# Changing a minibinder against a DUF4154 protein, one side chain at a time

The target was a DUF4154 domain-containing protein from Methylococcaceae.

Target sequence: MHTKQVLCFLAKTVMVLSMILQPSYALDQRELTIKAAYLFRFSLFAEWPETSLKSVDMVFCIAGDEKITQILKDVLKGRQRNQQAITVTKVKPKDDLSICHLLYIPQTSALTEHFLNAVQNRPILTVGESDVFLHQDGMIYLFKKDNRIRFAINQDAAQLANLNLRAQLLKLAEQP

Starting binder: GLSPEERESAELLIKFARYYAKQPDEEYTEETFRSFARIFVDQFLPDKSEEEKEELVQKAVEVFRETKAQ

Modelled complex:
């Protein structure tokens, strides 16, 4: 009787722990999927100067997150934005960021500040998750509200960088 | 009928189905992916009816299932 109760208790404990871990891992993948979808959608509804787009791929630069970089590479392989091929590359603040059309900066405020300084007023669409975006002219700020990933837009920062954000995107933007 | 914007979102969901089906981790179950697909269509296809959303989710889950069986 003691051995069966101990085995049953241990089996129940393992089952509960596995269930807790699985939902947490699934939430991480959900957020990565939604963020990847947003980055692609932002590229569809932003307009770059003609000189930025002439005869080049649309380049998504990802600041430091290897997992989202690999997901984006795999998912966007062979996709086009307005007949441009999409290239995804990982970057650091000291790299040549002039190749970037979109720069995604995951949640790290130290890296966020360096990246925003490096690309300030250049025609590079910045997307980030740190509240530094609200203070340092980040263009698209991703945040969570009501259990969904939402975004806010800094139109002044985009205009200073010579980027035009289409009305379809502006209509979906929210206040953080 | 899907608009061009909606078609792009639907195609992206199918690519996610293939990506997650290829991951070796047992945490990428069909039920986990179905939940993601539902959240995805609610987020990126908000103007579609519940029937249209469910059809797309089921299609994406079928792609996940078929890819995982390979």
């Amino acid at each position: 009787m003691h051995t069966k109760q101990v085995l049953c208790f241990l089996a129940k404990t393992v089952m509960v722990l596995s269930m807790i871990l699985q939902p947490s891992y699934a939430l991480d993948q959900r957020e990565l999927t939604i963020k990847a979808a947003y980055l692609f959608r932002f590229s569809l509804f932003a307009e770059w100067p003609e000189t930025s787009l002439k005869s080049v791929d649309m380049v998504f630069c990802i600041a430091g997150d290897e997992k989202i970089t690999q997901i984006l590479k795999d998912v966007l392989k062979g996709r086009q934005r307005n007949q441009q091929a999409i290239t995804v590359t990982k970057v650091k603040p000291k790299d040549d960021l002039s190749i970037c059309h979109l720069l995604y900066i995951p949640q790290t405020s130290a890296l966020t500040e360096h990246f925003l300084n490096a690309v300030q007023n250049r025609p590079i669409l910045t997307v980030g998750e740190s509240d530094v975006f609200l203070h340092q002219d980040g263009m698209i700020y991703l945040f969570k509200k009501d259990n969904r990933i939402r975004f806010a837009i800094n139109q002044d920062a985009a205009q200073l960088a010579n980027l035009n954000l289409r009305a379809q995107l502006l209509k979906l933007a929210e206040q953080p | 009928g899907l608009s061009p914007e909606e078609r792009e979102s639907a195609e992206l969901l199918i690519k996610f189905a293939r990506y997650y089906a290829k991951q070796p981790d047992e945490e990428y179950t069909e039920e986990t992916f179905r939940s993601f697909a539902r959240i995805f269509v609610d987020q990126f296809l908000p103007d579609k009816s519940e029937e249209e959303k469910e059809e797309l989710v089921q299609k994406a889950v079928e792609v996940f299932r078929e890819t995982k069986a390979q």

All structures and binding outcomes described here were predicted by computation, and none was measured.

## Hydrophobic and aromatic side chains on the binder's helices

The first mutant, F16L in binder helix 1, left predicted affinity about where it started. Neither version could be placed reliably on the target, so there were no contacts to compare, and the starting design was kept.

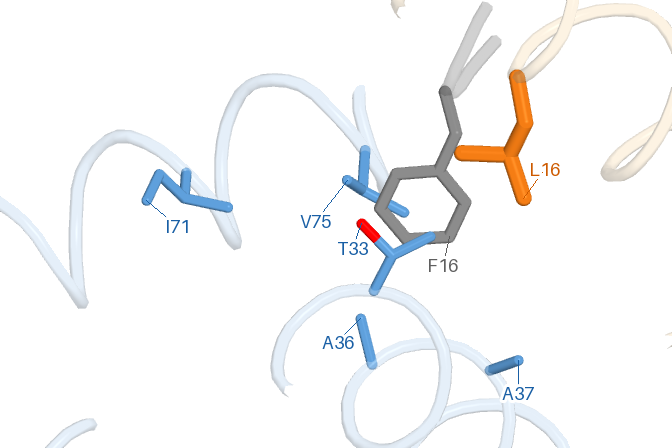
F16L near target T33, A36, I71 and V75, with the old side chain in gray, the new one in orange and target residues in blue. Throughout, dashed lines are the polar contacts of just the one model drawn; the text follows the consensus of the predictions, so the two can differ.

F44Y, in binder helix 2, was predicted to diminish binding relative to the start. The change added only a hydroxyl to the ring, and without a dependable model of the complex its cost went unexplained.

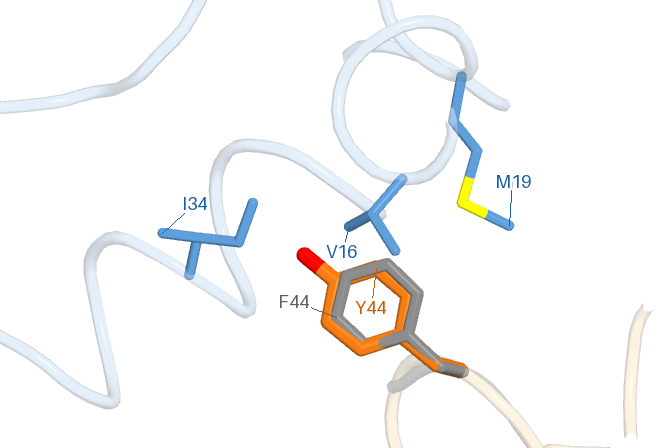
F44Y with target V16, M19 and I34, the old binder superimposed on the new pose.

With Y19E in binder helix 1, predicted affinity decreased. An aromatic ring gave way to a negative charge, but the binder's placement was again too uncertain to blame a particular contact.

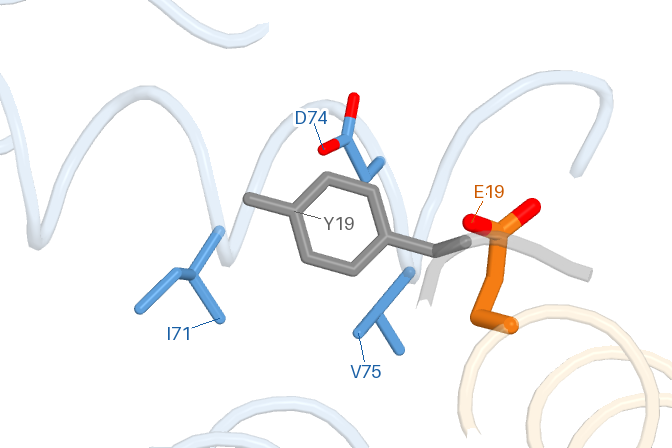
Y19E beside target I71, D74 and V75.

L12V, in the same helix, also lowered predicted affinity. Valine is shorter than leucine and less suited to helices, and either property might have mattered, though no trustworthy pose was available to check.

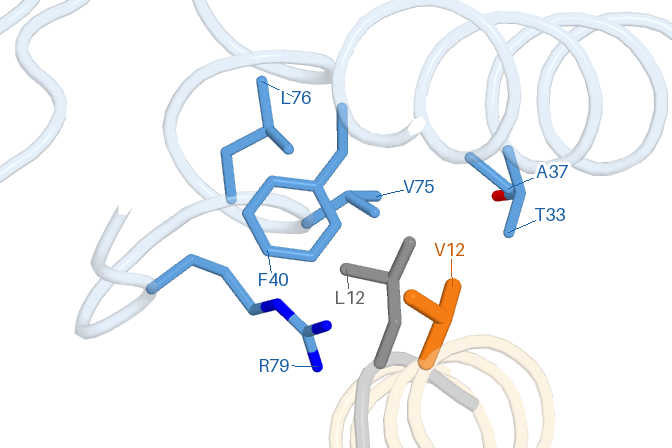
L12V among target A37, F40, V75 and R79.

## The target loop from K77 to R79

K15R, in binder helix 1, was predicted to boost binding and became the best design so far. The binder now took a well-defined position, with R15 hydrogen-bonding to the backbone of target V75 and K77 and resting against target V75 and R79. Where a helix runs into a loop, backbone carbonyls often lack partners, and arginine can donate hydrogen bonds to several at once. That benefit may have outweighed the nearby positive charge of target R79.

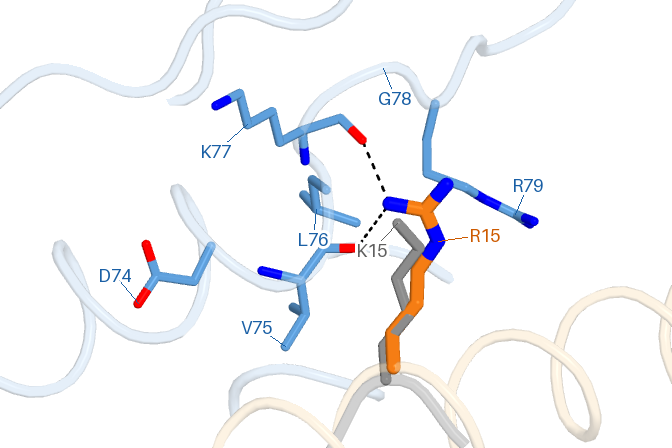
K15R alongside target V75, K77 and R79.

Changing that arginine to asparagine, R15N, made little difference to predicted affinity. Binder N15 kept both backbone hydrogen bonds, while shedding arginine's packing and its like-charge encounter. Binder L12 also met target R79, and binder E27 left target Y25. The tie suggested that the hydrogen bonds mattered more than a positive charge here. R15 was retained.

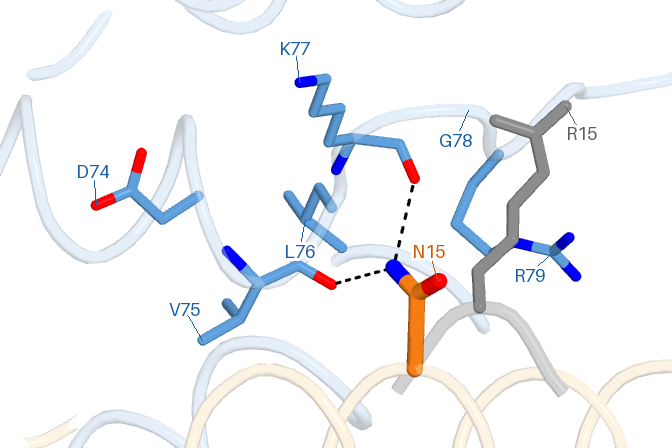
R15N alongside target V75, K77 and R79.

## The target helix around Q29 and T33

Predicted affinity increased greatly with F36L in binder helix 2. The phenylalanine had lain against target R30, T33 and I34, whereas the leucine touched target Q29, R30 and T33. Elsewhere, binder Y28 gained packing and a hydrogen bond with target Y25, binder Q43 reached target I34, and binder Y20 lost its packing against target T33. The smaller side chain perhaps let the helices settle together more comfortably. K15R+F36L was carried forward as the best design so far.

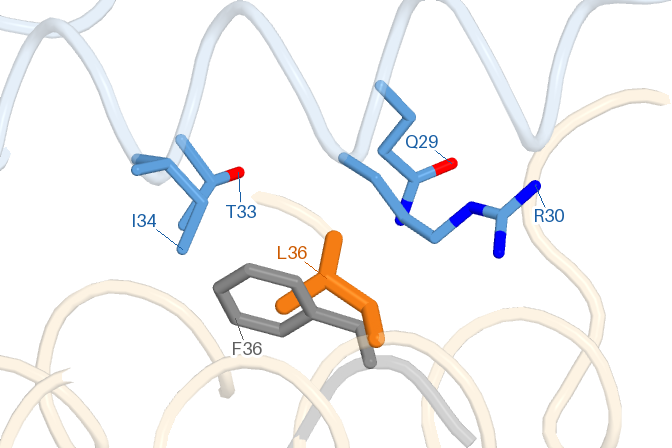
F36L facing target Q29, R30, T33 and I34.

## The surface around target I71 and V75

On that background, R15Y was predicted to diminish binding. Tyrosine still lay against target V75 and R79, but it hydrogen-bonded to the backbone of target D74 and K77, leaving that of V75. Binder L12 shifted from target V75 to R79, and binder F16 traded target A36 and I71 for A37. The ring seemed to disturb neighboring packing, a cost that a new hydrogen bond from binder S35 to target R30 apparently did not offset.

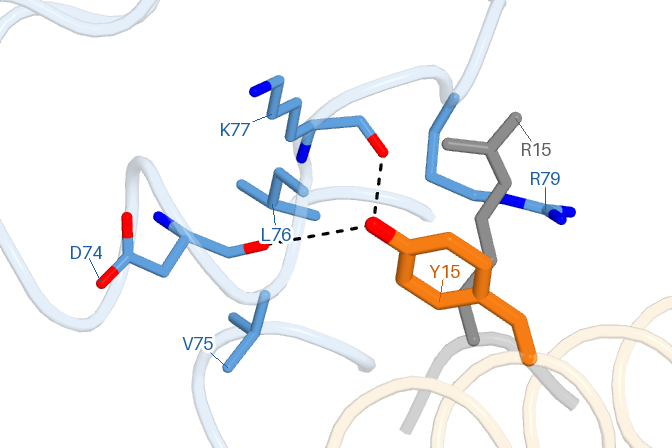
R15Y near target D74, V75, K77 and R79.

F16L, now tried on K15R+F36L, decreased predicted affinity. Binder F16 had spanned target T33, A36, I71 and V75, while leucine reached only T33 and V75. Binder Y28 also parted from target Y25, and a backbone hydrogen bond between binder D42 and target R148 disappeared. The same change had been neutral at the start, possibly because there was then no settled interface to damage.

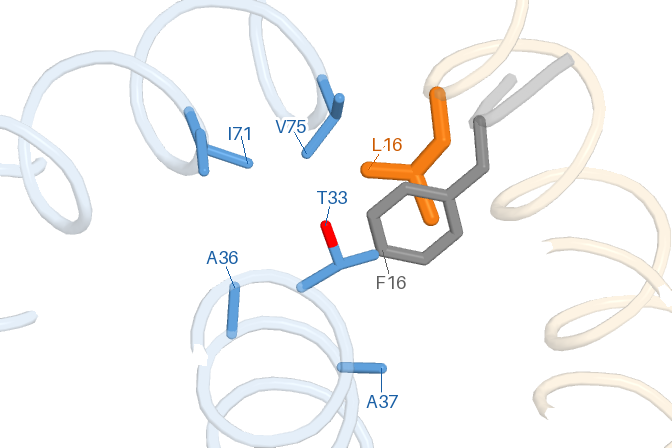
F16L amid target T33, A36, I71 and V75.

Y19R was predicted to diminish binding sharply. The binder's tyrosine had covered target I71, D74 and V75, and with arginine the complex no longer had a reliable arrangement. Although arginine could in principle pair with target D74, this largely nonpolar patch appeared to prefer a broad ring.

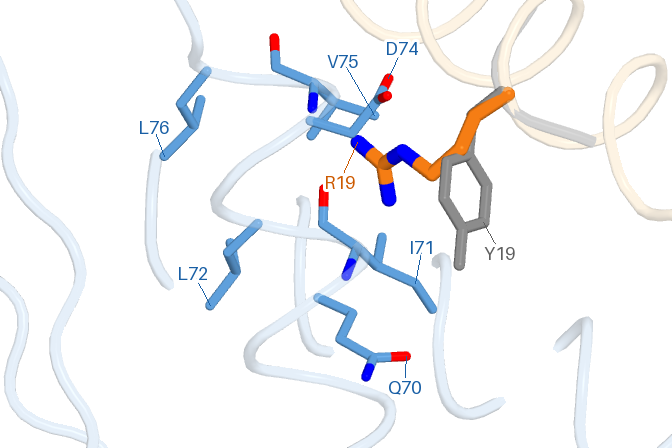
Y19R overlaid on the earlier design's pose, with target I71, D74 and V75.

## Around target R30 and R79

A large decrease in predicted affinity followed I39S in binder helix 2. Isoleucine had leaned on target R30, and the serine mutant could not be positioned with confidence. An arginine has a hydrocarbon stretch below its charged tip, which a small polar residue would probably cover poorly.

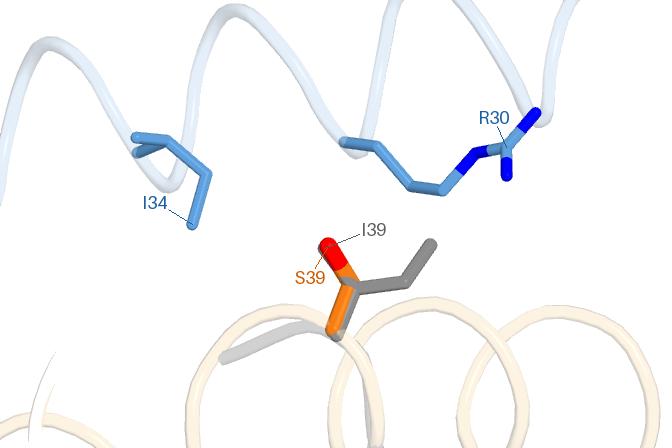
I39S overlaid on the earlier design's pose, with target R30 and I34.

Back in binder helix 1, R15H lowered predicted affinity. Histidine kept the hydrogen bond to the target V75 backbone and the packing with R79, but lost the bond to K77 and the packing with V75. As with tyrosine, binder L12 left target V75 for R79, and binder F16 lost target A36 and I71. New contacts from binder S35 to target R30 and binder L36 to target I34 did not appear to compensate. Neither ring had reproduced the pair of backbone bonds shared by arginine and asparagine.

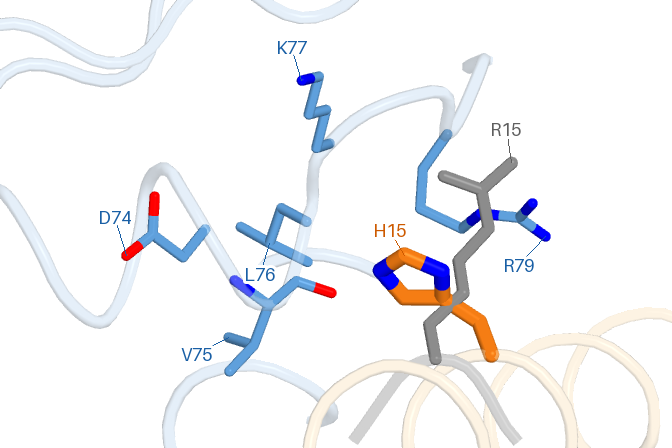
R15H near target V75, K77 and R79.

## Binder phenylalanines along the target helix from Q29 to R41

F33Y, in binder helix 2, left predicted affinity essentially unchanged. Neither ring made a consistent contact with the target. Binder L12 picked up target F40 while binder Y28 lost its hold on target Y25, and the change was not kept.

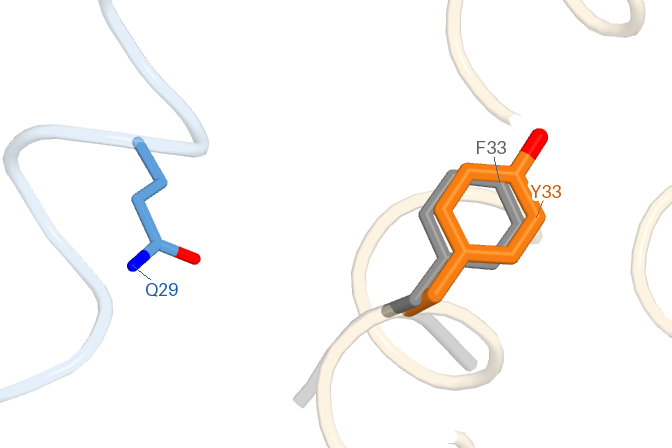
F33Y with target Q29.

Predicted affinity also held steady with F33I, which likewise made no lasting target contact. A salt bridge formed between binder E11 and target R79, and the backbone hydrogen bond between binder D42 and target R148 was lost. The position probably tolerated both changes because it lay outside the contact surface. Binder F33 stayed.

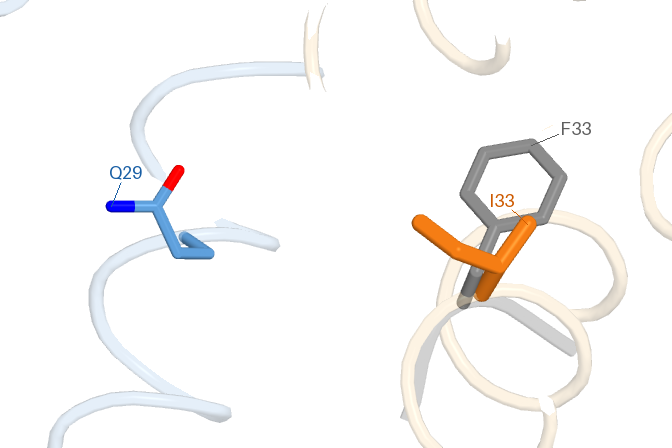
F33I with target Q29.

With F16W, predicted affinity decreased steeply. Phenylalanine had fitted among target T33, A36, I71 and V75, but the tryptophan mutant found no convincing placement. Taken with the leucine result, this suggested a site sensitive to size, with leucine too small and tryptophan too bulky.

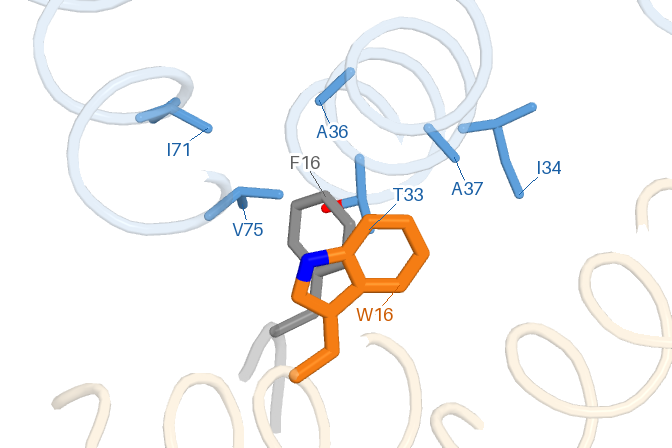
F16W amid target T33, A36, I71 and V75.

F44L was predicted to diminish binding severely. Binder F44 had contacted target I34, A37, Y38 and R41 and made a backbone hydrogen bond with R41. With leucine, the whole pose became uncertain. Since leucine offers the same backbone groups, losing the ring's broad surface was the likelier cause.

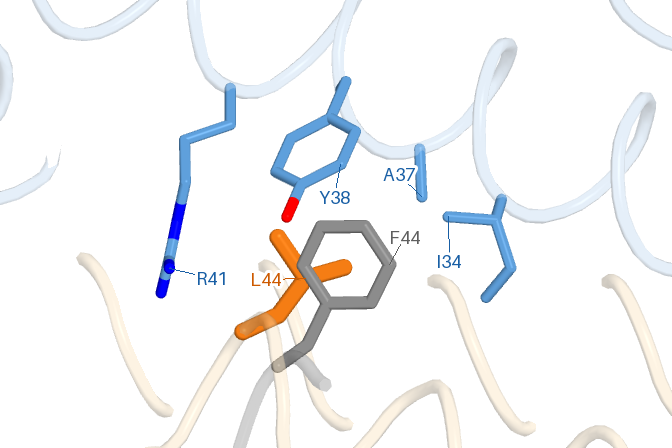
F44L facing target I34, A37, Y38 and R41.

## The patch at target R41 and F45

E5L, near the beginning of binder helix 1, increased predicted affinity over K15R+F36L and was kept. Glutamate had touched only target F45, while leucine lay against both target F45 and R41. A nonpolar side chain plausibly made a better partner for the aromatic ring and the arginine's hydrocarbon stretch, and avoided partly burying a charge.

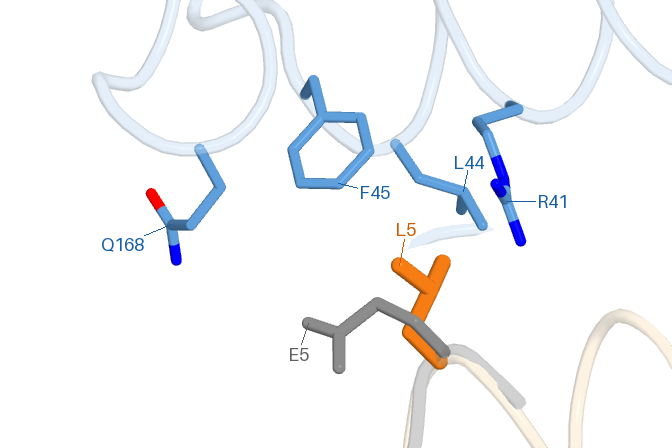
E5L beside target R41, L44 and F45.

## The whole interface

The best design overall was E5L+K15R+F36L, with a predicted affinity far above that of the start and a confidently modelled interface.

Final binder: GLSPLERESAELLIRFARYYAKQPDEEYTEETFRSLARIFVDQFLPDKSEEEKEELVQKAVEVFRETKAQ

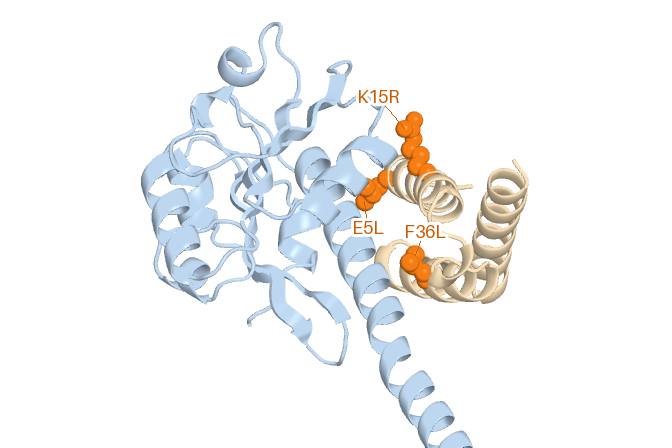
The final complex, with the target in pale blue, the binder in pale orange and the side chains of E5L+K15R+F36L as orange spheres.

The predictions favored a binder that covered two helical stretches of the target with nonpolar side chains of well-matched size. On binder helix 1, that meant phenylalanine at 16 to bridge target T33, A36, I71 and V75, tyrosine at 19 over target I71 and D74, and leucine at 5 against target R41 and F45. Leucine at 12 met target A37 and V75, though it was compared with valine only before a reliable pose emerged. On binder helix 2, they favored leucine at 36 by target Q29 and T33, isoleucine at 39 on target R30, and phenylalanine at 44 across target I34, A37, Y38 and R41.

At binder position 15, the predictions favored a side chain that hydrogen-bonded to the backbone of both target V75 and K77, as arginine and asparagine did. Other modelled polar links, including binder E8 to target R79, binder S9 to target R41 and binder Q43 to target Y38 and I149, were never tested directly. The binder residues they argued against were lysine, tyrosine or histidine at 15, leucine or tryptophan at 16, a charge of either sign at 19, the bulkier phenylalanine at 36, serine at 39, and leucine or tyrosine at 44.